# Designing a nanobody against a bacterial CBS-domain protein

A tyrosine on a strand is the only aromatic residue in the target patch explored here, among arginines, aspartates and a proline–cysteine–methionine stretch. The target is a bacterial signal transduction protein containing cAMP-binding and CBS domains, and the binder is a nanobody.

Target sequence: MMRLKEVLESKKGDPVTVLTTATVADAIRAMSERRVGSVMVPYADGSPAGIFTERDVLRLCAEGRTDFANMSIRPCMTCDITTGQPGDTVSETLSTMTAKRFRHMPVVENGKLVGVVSIGDLVKAKLEETAQEAQALREYIHS

Starting nanobody: QVQLVESGGGLVQPGRSLRLSCAASGYTLSKKNMAWYRQAPGKQRELVASIDPRGDTYYADSVKGRFTISRDNGKNTVYLQMNSLKPEDTAVYYCNVNAGEYWGQGTQVTVSS

Computed backbone of the complex, before any changes:
């Protein structure tokens, strides 16, 4: 069974974060430059304070709140987000994300943010796992 | 059913104080990012103060030093203590949960001679 740890190892780089002193514009730039749909906002000790996503940008725009360079991230981030652990399975994590209708799962180990997985990351990992299992079975049967 | 009920608004003279409350039912506030916003006639809604689950606060420059946001998780309530009120603080004040997940109905604060 593939686990979140393996998915994170196959991804390059550290999770995309902005400090609690950041603006919404800083978060948008980080998402755009790193081509991700979310940024994590950690506390100084590395634990997750909140998440800010492209859906939040859409919501702010819809509310007419677009002075992003002068907007602190702190009131705009979402707290009490569902997190995973490195030992969680891809299948269980996909089930949780689908049931709760969110696209990004922060992964926390020992109280520290160690990465973020997207639904796309997990679907890709599950497809690769299934393809490898099917190929291995085919080779066994034909051997 | 989630309900957010603001209270504590009213008419006061400049220099006086008010304490706003936002009490939740059907929803637990203790792990949520909470904020107060205000909207004066003809203006956009603006942030006043926010408080995260650890108790870290953030204030708009216009209210810093005069207003204090706090939370009482046992009562599932967030407060805004507004001291040294000015006519410019006149607005409808709204309680906000988790960056817009829920909004209260608003409570009017009027500061006038």
């Amino acid at each position: 069974m593939m686990r979140l740890k393996e998915v994170l190892e196959s991804k390059k780089g550290d999770p995309v974060t902005v400090l609690t002193t950041a603006t919404v514009a800083d978060a948008i730039r980080a998402m755009s430059e790193r081509r991700v749909g979310s940024v994590m906002v950690p506390y100084a000790d590395g634990s997750p304070a909140g998440i800010f996503t492209e859906r939040d940008v859409l919501r702010l725009c819809a509310e007419g709140r677009t002075d992003f360079a002068n907007m602190s991230i702190r009131p705009c981030m979402t707290c009490d987000i569902t997190t995973g652990q490195p030992g969680d399975t891809v299948s269980e994590t996909l089930s949780t994300m689908t049931a709760k209708r969110f696209r990004h799962m922060p992964v926390v180990e020992n109280g520290k943010l160690v990465g973020v997985v997207s639904i796309g990351d997990l679907v890709k990992a599950k497809l690769e796992e299934t393809a490898q299992e099917a190929q291995a079975l085919r080779e066994y049967i034909h051997s | 059913q989630v309900q957010l009920v603001e209270s504590g608004g009213g008419l006061v003279q400049p220099g006086r104080s008010l304490r706003l409350s936002c009490a939740a039912s059907g929803y637990t506030l203790s792990k949520k990012n909470m904020a107060w916003y205000r909207q004066a006639p003809g203006k956009q809604r603006e942030l006043v103060a926010s408080i995260d689950p650890r108790g870290d606060t953030y204030y708009a420059d216009s209210v810093k030093g005069r207003f204090t946001i706090s939370r009482d998780n046992g009562k599932n309530t967030v407060y805004l203590q507004m001291n040294s009120l000015k006519p410019e603080d006149t607005a409808v004040y709204y309680c906000n949960v988790n960056a817009g997940e829920y909004w209260g109905q608003g409570t009017q604060v009027t500061v006038s001679s």

Every structure and binding outcome below is a computer prediction, not a measurement. Residues are numbered sequentially along each chain, not by an antibody scheme.

Initially, the nanobody's CDR1 loop meets target D80 and the backbone of R74 and M77. CDR2 surrounds that tyrosine, Y43, while CDR3 reaches target R59 and C76. Each variant is compared with the baseline, the best design so far.

## 1. D56E

Is the D56E variant predicted to be a stronger binder? No, it binds about as well in the model, so the baseline stands.

In CDR2, D56 only grazes target Y43 and R74. The longer glutamate forms a salt bridge with R74, but exposed charge pairs often gain little over contact with water, which may be the case here.

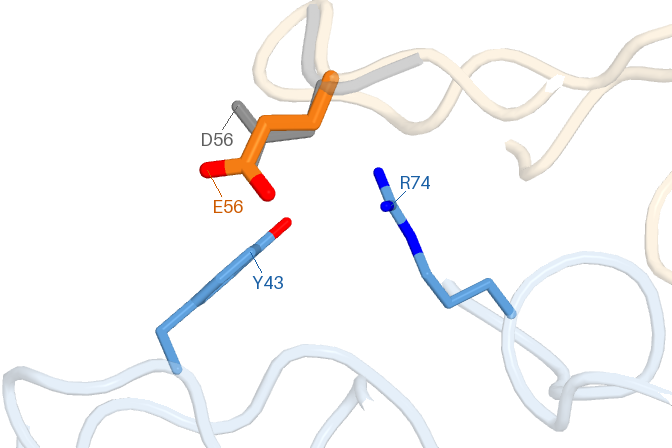
D56E beside target Y43 and R74, with the old side chain gray, the new one orange and the target's residues blue. Dashes in these pictures mark polar contacts in a single prediction; some don't hold up in repeat predictions, and the text doesn't count them.

## 2. D56V and A99D

Would D56V with A99D tighten or loosen the predicted grip on the target? Loosen it greatly, and both are dropped.

No reliable pose emerges. Valine removes a peripheral CDR2 charge. In CDR3, A99 had rested against target C76 while its backbone hydrogen-bonded to R59. Aspartate may be hard to bury there, though the mutations cannot be judged separately.

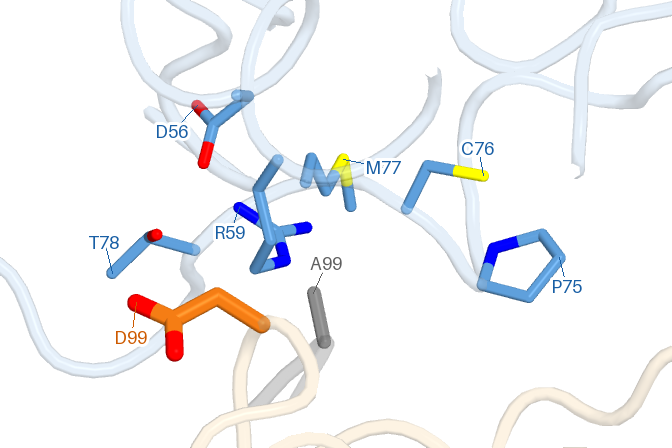
A99D near target R59, P75, C76 and M77.

## 3. S30E, M34A and D56E

Is predicted binding preserved, improved or reduced following S30E, M34A and D56E? Improved, and all three enter the baseline.

CDR1 positions 30 and 34 make no lasting target contact before or after. E56 now lies against target Y43, while the binder's N98 loses its contacts with T78 and the C79 backbone. These changes do not explain the gain. Since D56E alone was neutral, the CDR1 mutations may help indirectly, perhaps through loop shape.

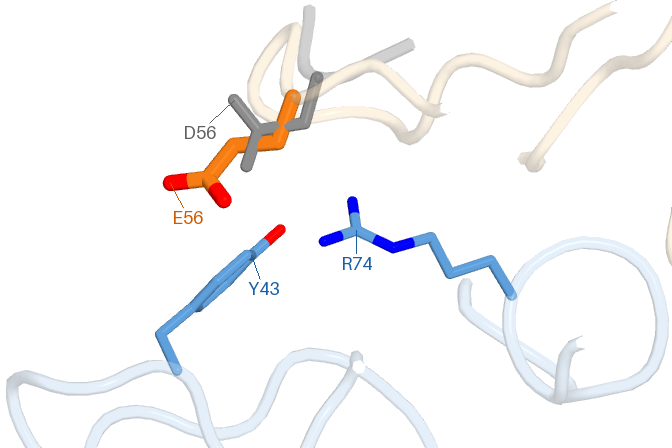
D56E with target Y43 and R74.

## 4. N33S, R54K and T57N

What happens to modelled binding when the binder carries N33S, R54K and T57N? It probably deteriorates sharply, so the baseline is unchanged.

The model cannot place this variant with confidence. In CDR1, N33 had hydrogen-bonded to the backbone of target R74 and M77, which a shorter serine may not reach. In CDR2, R54 had engaged target Y43, D45 and S47, and the T57 backbone had bonded to R74. Any of these mutations could contribute.

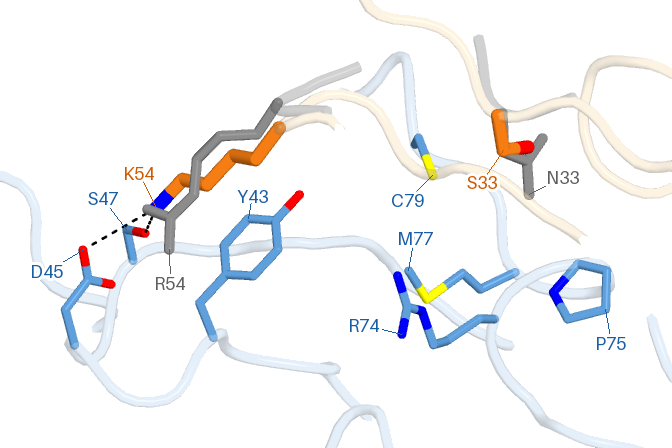
N33S and R54K among target Y43, D45, S47, R74 and M77.

## 5. R54N, E56D and A99G

Is the variant with R54N, E56D and A99G expected to bind more strongly? No, it is a far weaker binder in the prediction and is set aside.

Its pose is uncertain, and every side chain involved shrinks. Asparagine lacks the charge that paired R54 with target D45, aspartate has less reach toward Y43, and glycine removes the methyl group that touched C76. Lost contact and a floppier CDR3 are both plausible causes.

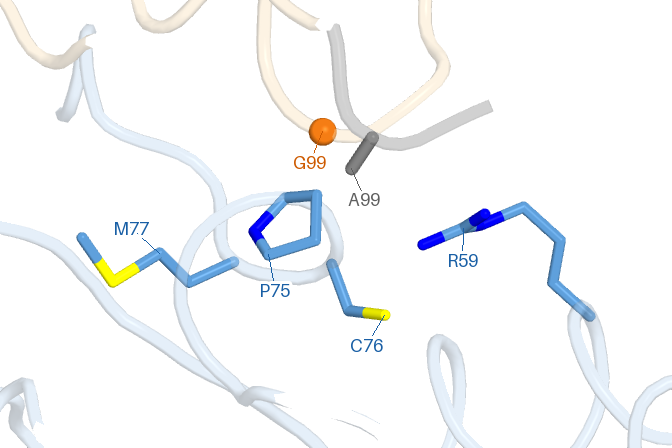
A99G beside target R59, P75, C76 and M77.

## 6. N33D, D52E and A99Y

Would N33D, D52E and A99Y tighten or loosen the computed grip? Loosen it severely, and none is kept.

No dependable pose is found. Aspartate at 33 cannot donate hydrogen bonds to backbone carbonyls as asparagine can. Glutamate lengthens the CDR2 residue that bonded to target Y43, and tyrosine puts a large ring where alanine met C76. Each could disturb the fit.

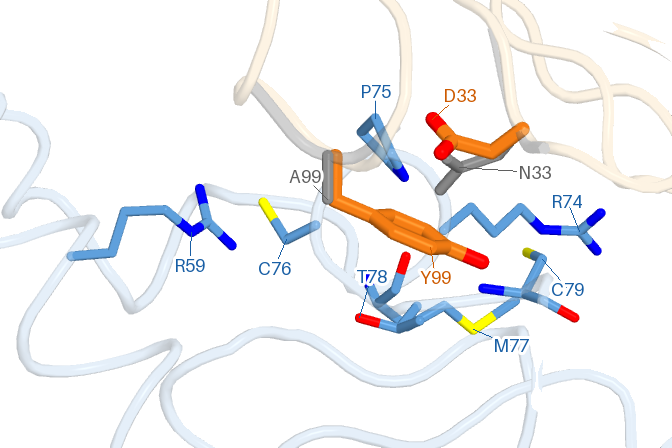
A99Y and N33D, laid onto the earlier design's pose, near target R59, R74, C76, M77 and C79.

## 7. D52L and N98G

Following D52L and N98G, is modelled binding preserved, improved or reduced? Improved, and this pair joins the baseline.

Leucine gives up the aspartate's hydrogen bond to target Y43 but nestles against Y43, R74 and M77. A ring, an arginine's carbon stem and a methionine plausibly suit a nonpolar neighbor. Elsewhere, binder E56 gains a hydrogen bond to target T20, and T57 loses its bond to R74. CDR3 position 98 has no persistent contact either way, but glycine could alter the loop, so the credit stays shared.

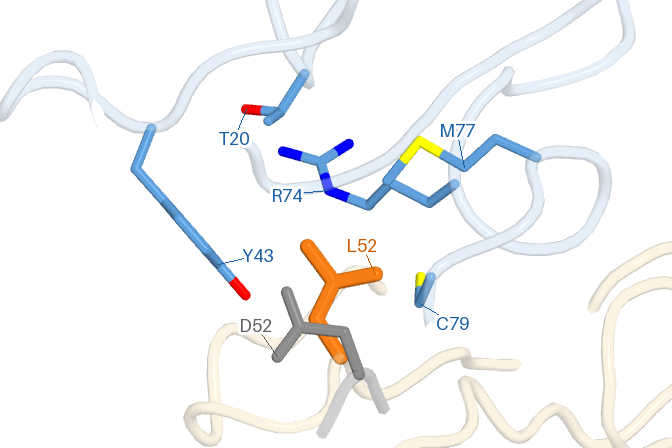
D52L among target Y43, R74 and M77.

## 8. N33Y, S50T and A99T

What happens to predicted binding with N33Y, S50T and A99T? It probably falls a long way, and the baseline holds.

The model settles on no trustworthy pose. Tyrosine replaces the compact amide that bonded to the target backbone. Threonine adds a branch both at CDR2 position 50, which had brushed target R74 and P75, and at 99, beside C76. Crowding is a reasonable guess.

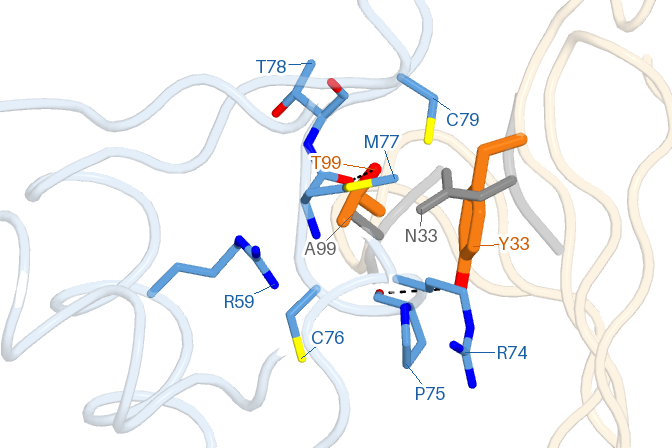
A99T and N33Y around target R59, R74, C76, M77 and C79.

## 9. K32H, S50F and R54H

Do K32H, S50F and R54H make a stronger predicted binder? No, a much weaker one, and they are discarded.

H32 in CDR1 still touches target D80, and H54 still touches Y43. However, the salt bridges to D80 and D45 vanish, as does the hydrogen bond to S47, consistent with histidine being mostly uncharged. F50 lies against target R74 and P75, while binder L47 and Y58 lose contact there and E56 releases T20. New hydrogen bonds from binder N33 and W103 apparently cannot compensate.

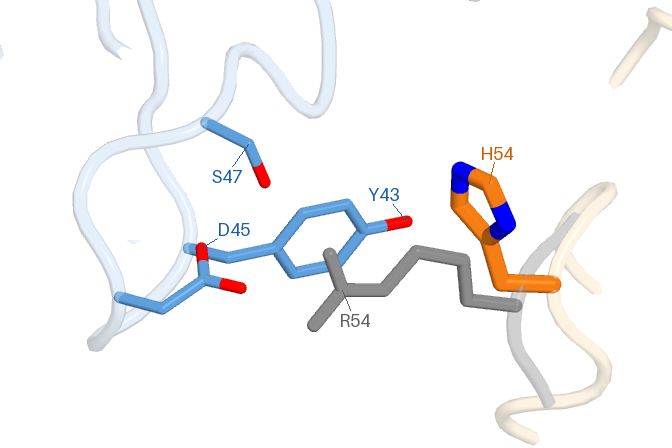
R54H beside target Y43, D45 and S47.

## 10. K32H, N33W and P53A

Would K32H, N33W and P53A tighten or loosen the modelled hold? Loosen it drastically, so none is carried forward.

There is no credible pose to inspect. Histidine weakens the charge facing target D80, tryptophan may be too bulky for N33's place against the backbone, and alanine removes the rigid CDR2 ring that met C79. Their separate effects are unknown.

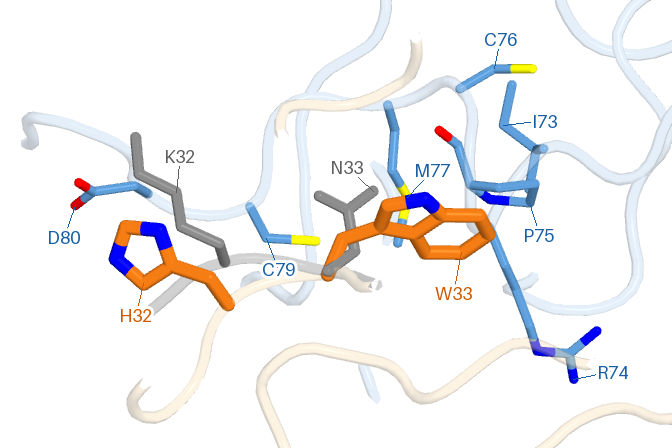
N33W and K32H, laid onto the earlier design's pose, near target R74, M77, C79 and D80.

## 11. N96T

Is computed binding preserved, improved or reduced following N96T? Preserved, and the baseline keeps N96.

This CDR3 asparagine only skims target P75, and threonine makes no regular contact. There seems to be little here to lose.

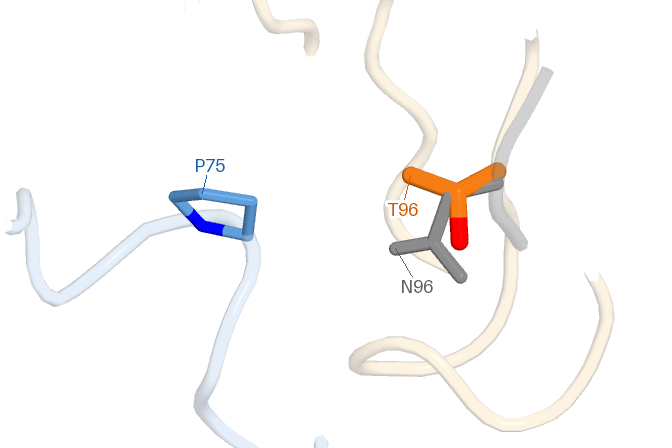
N96T near target P75.

## 12. Y58E

What happens to predicted binding when the binder carries Y58E? It probably improves, and this variant becomes the baseline.

In CDR2, glutamate keeps the tyrosine's contact with target R74 and adds a hydrogen bond to S72. The binder's T57 backbone regains its bond to R74, while E56 loses T20. With only one mutation, the credit is clear. A negative hydrogen-bond acceptor likely suits the neighboring serine and arginine, although no salt bridge appears.

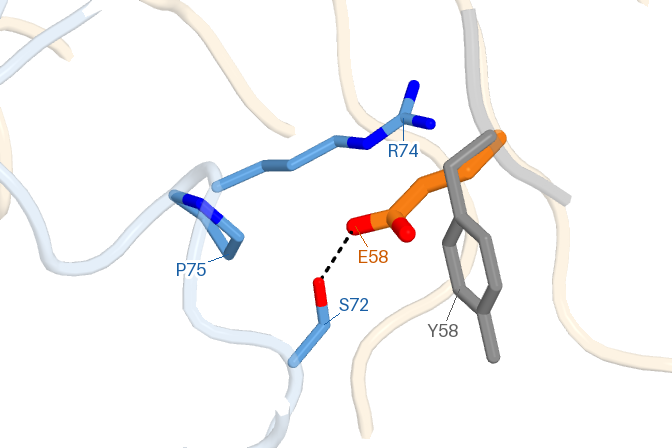
Y58E beside target S72, R74 and P75.

## 13. L52D and P53Y

Is the variant with L52D and P53Y a stronger binder in the model? No, it is predicted to be far weaker and is not kept.

Aspartate recovers the hydrogen bond to target Y43 but gives up leucine's contacts with R74 and M77. Y53 spreads over target Y43, A49 and C79 and bonds to the P48 backbone. Binder E56 gains a salt bridge to R74, yet S50, E58 and A99 lose contact with P75, R74 and M77, respectively. The new contacts may come at the expense of the central fit.

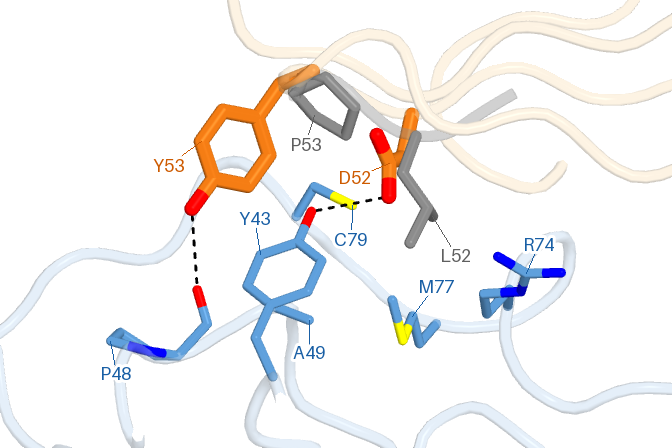
P53Y and L52D among target Y43, P48, A49, R74, M77 and C79.

## 14. R54K

Would R54K tighten or loosen the predicted grip? Neither, likely, so R54 stays.

Like arginine, lysine lies along target Y43, forms a salt bridge with D45 and hydrogen-bonds to S47. Either long, positive side chain appears to serve. This suggests that variant 4 suffered mainly from N33S or T57N.

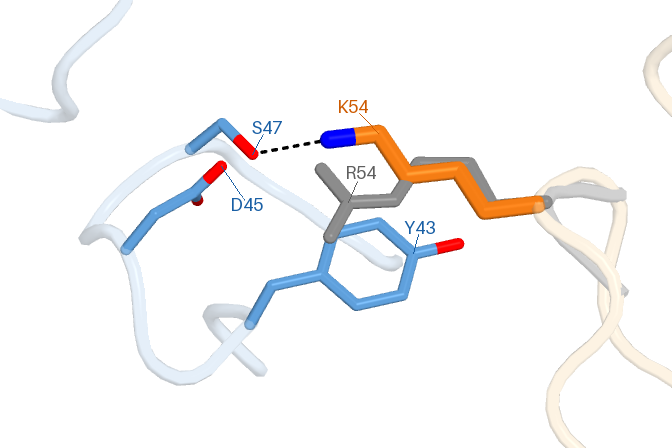
R54K with target Y43, D45 and S47.

## 15. S50N, E56R and N96E

Is predicted binding preserved, improved or reduced following S50N, E56R and N96E? Greatly reduced, leaving the baseline in place.

The nanobody adopts a different pose. Position 50 leaves target P75 for T21, position 56 leaves Y43 and just reaches N70, and E96 meets L19 and T21. A positive charge at 56 may be unwelcome near target R74, but the rearrangement prevents assigning a cause.

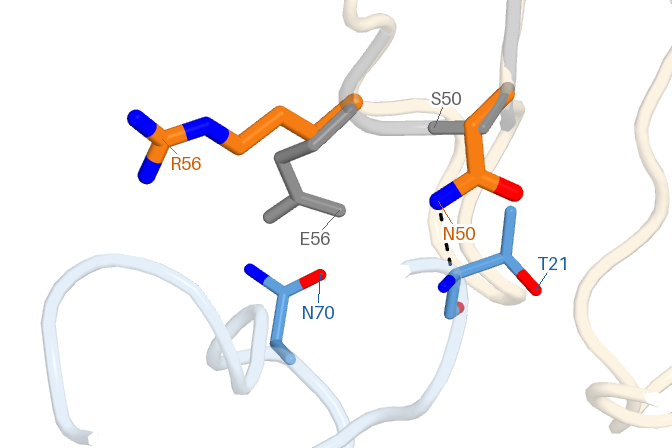
S50N and E56R near target T21 and N70, with the old binder laid onto the new pose.

## 16. R54N, E56D and E58Y

What happens to computed binding with R54N, E56D and E58Y? It probably deteriorates, and the baseline is retained.

N54 touches and hydrogen-bonds to target Y43 but loses D45 and S47. D56 slips off Y43 and only grazes R74. Y58 gives up the bond to S72, and T57's bond to R74 disappears, reversing the gains of variant 12. Variant 5 shared R54N and E56D but had no clear pose, which casts suspicion on its A99G, though the baselines differ.

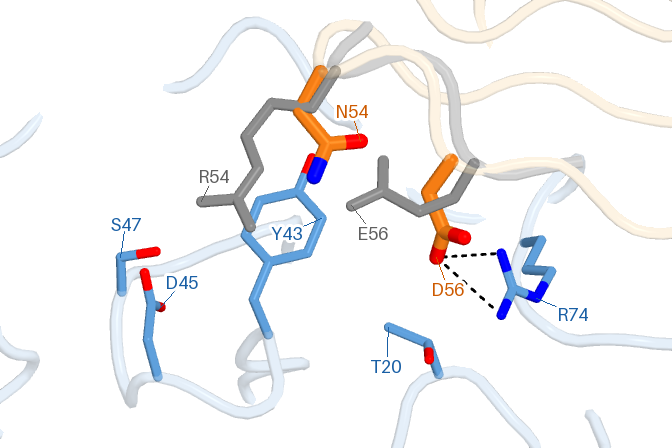
R54N and E56D near target Y43, D45, S47 and R74.

## What this target wants from a binder

The best design is variant 12, which carries S30E, M34A, D52L, D56E, Y58E and N98G. It is predicted to bind far better than the starting nanobody, with a confidently modelled interface.

Final nanobody: QVQLVESGGGLVQPGRSLRLSCAASGYTLEKKNAAWYRQAPGKQRELVASILPRGETEYADSVKGRFTISRDNGKNTVYLQMNSLKPEDTAVYYCNVGAGEYWGQGTQVTVSS

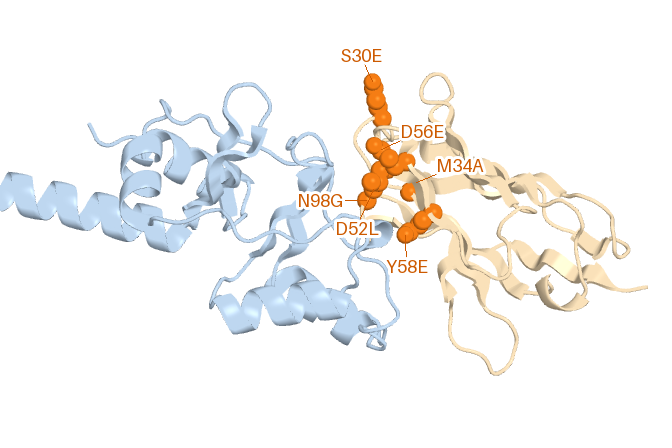
The whole final complex, with the target pale blue, the binder pale orange and side chains that differ from the start shown as orange spheres.

The predictions favor a CDR2 that combines nonpolar contact with well-placed charge. Glutamate at 58, beside target S72 and R74, has the most direct support. Leucine at 52 appears to suit R74 and M77, although it arrived with N98G. Arginine or lysine at 54 serves Y43, D45 and S47, and proline at 53 rests on C79.

Elsewhere, the favored designs keep K31 and K32 against target D80, N33 bonded to the backbone of R74 and M77, and a small A99 against C76. S50 and framework L47 cover target P75, while framework Y37 bonds to R65.

The predictions argue against replacing N33 or A99, enlarging positions 50 or 53, and removing the positive charge at 32 or 54. Every such variant fares worse, though each carries other mutations too. An extra salt bridge or a larger ring is not enough by itself: the model seems to favor additions that leave the fit along target R74 to D80 largely intact.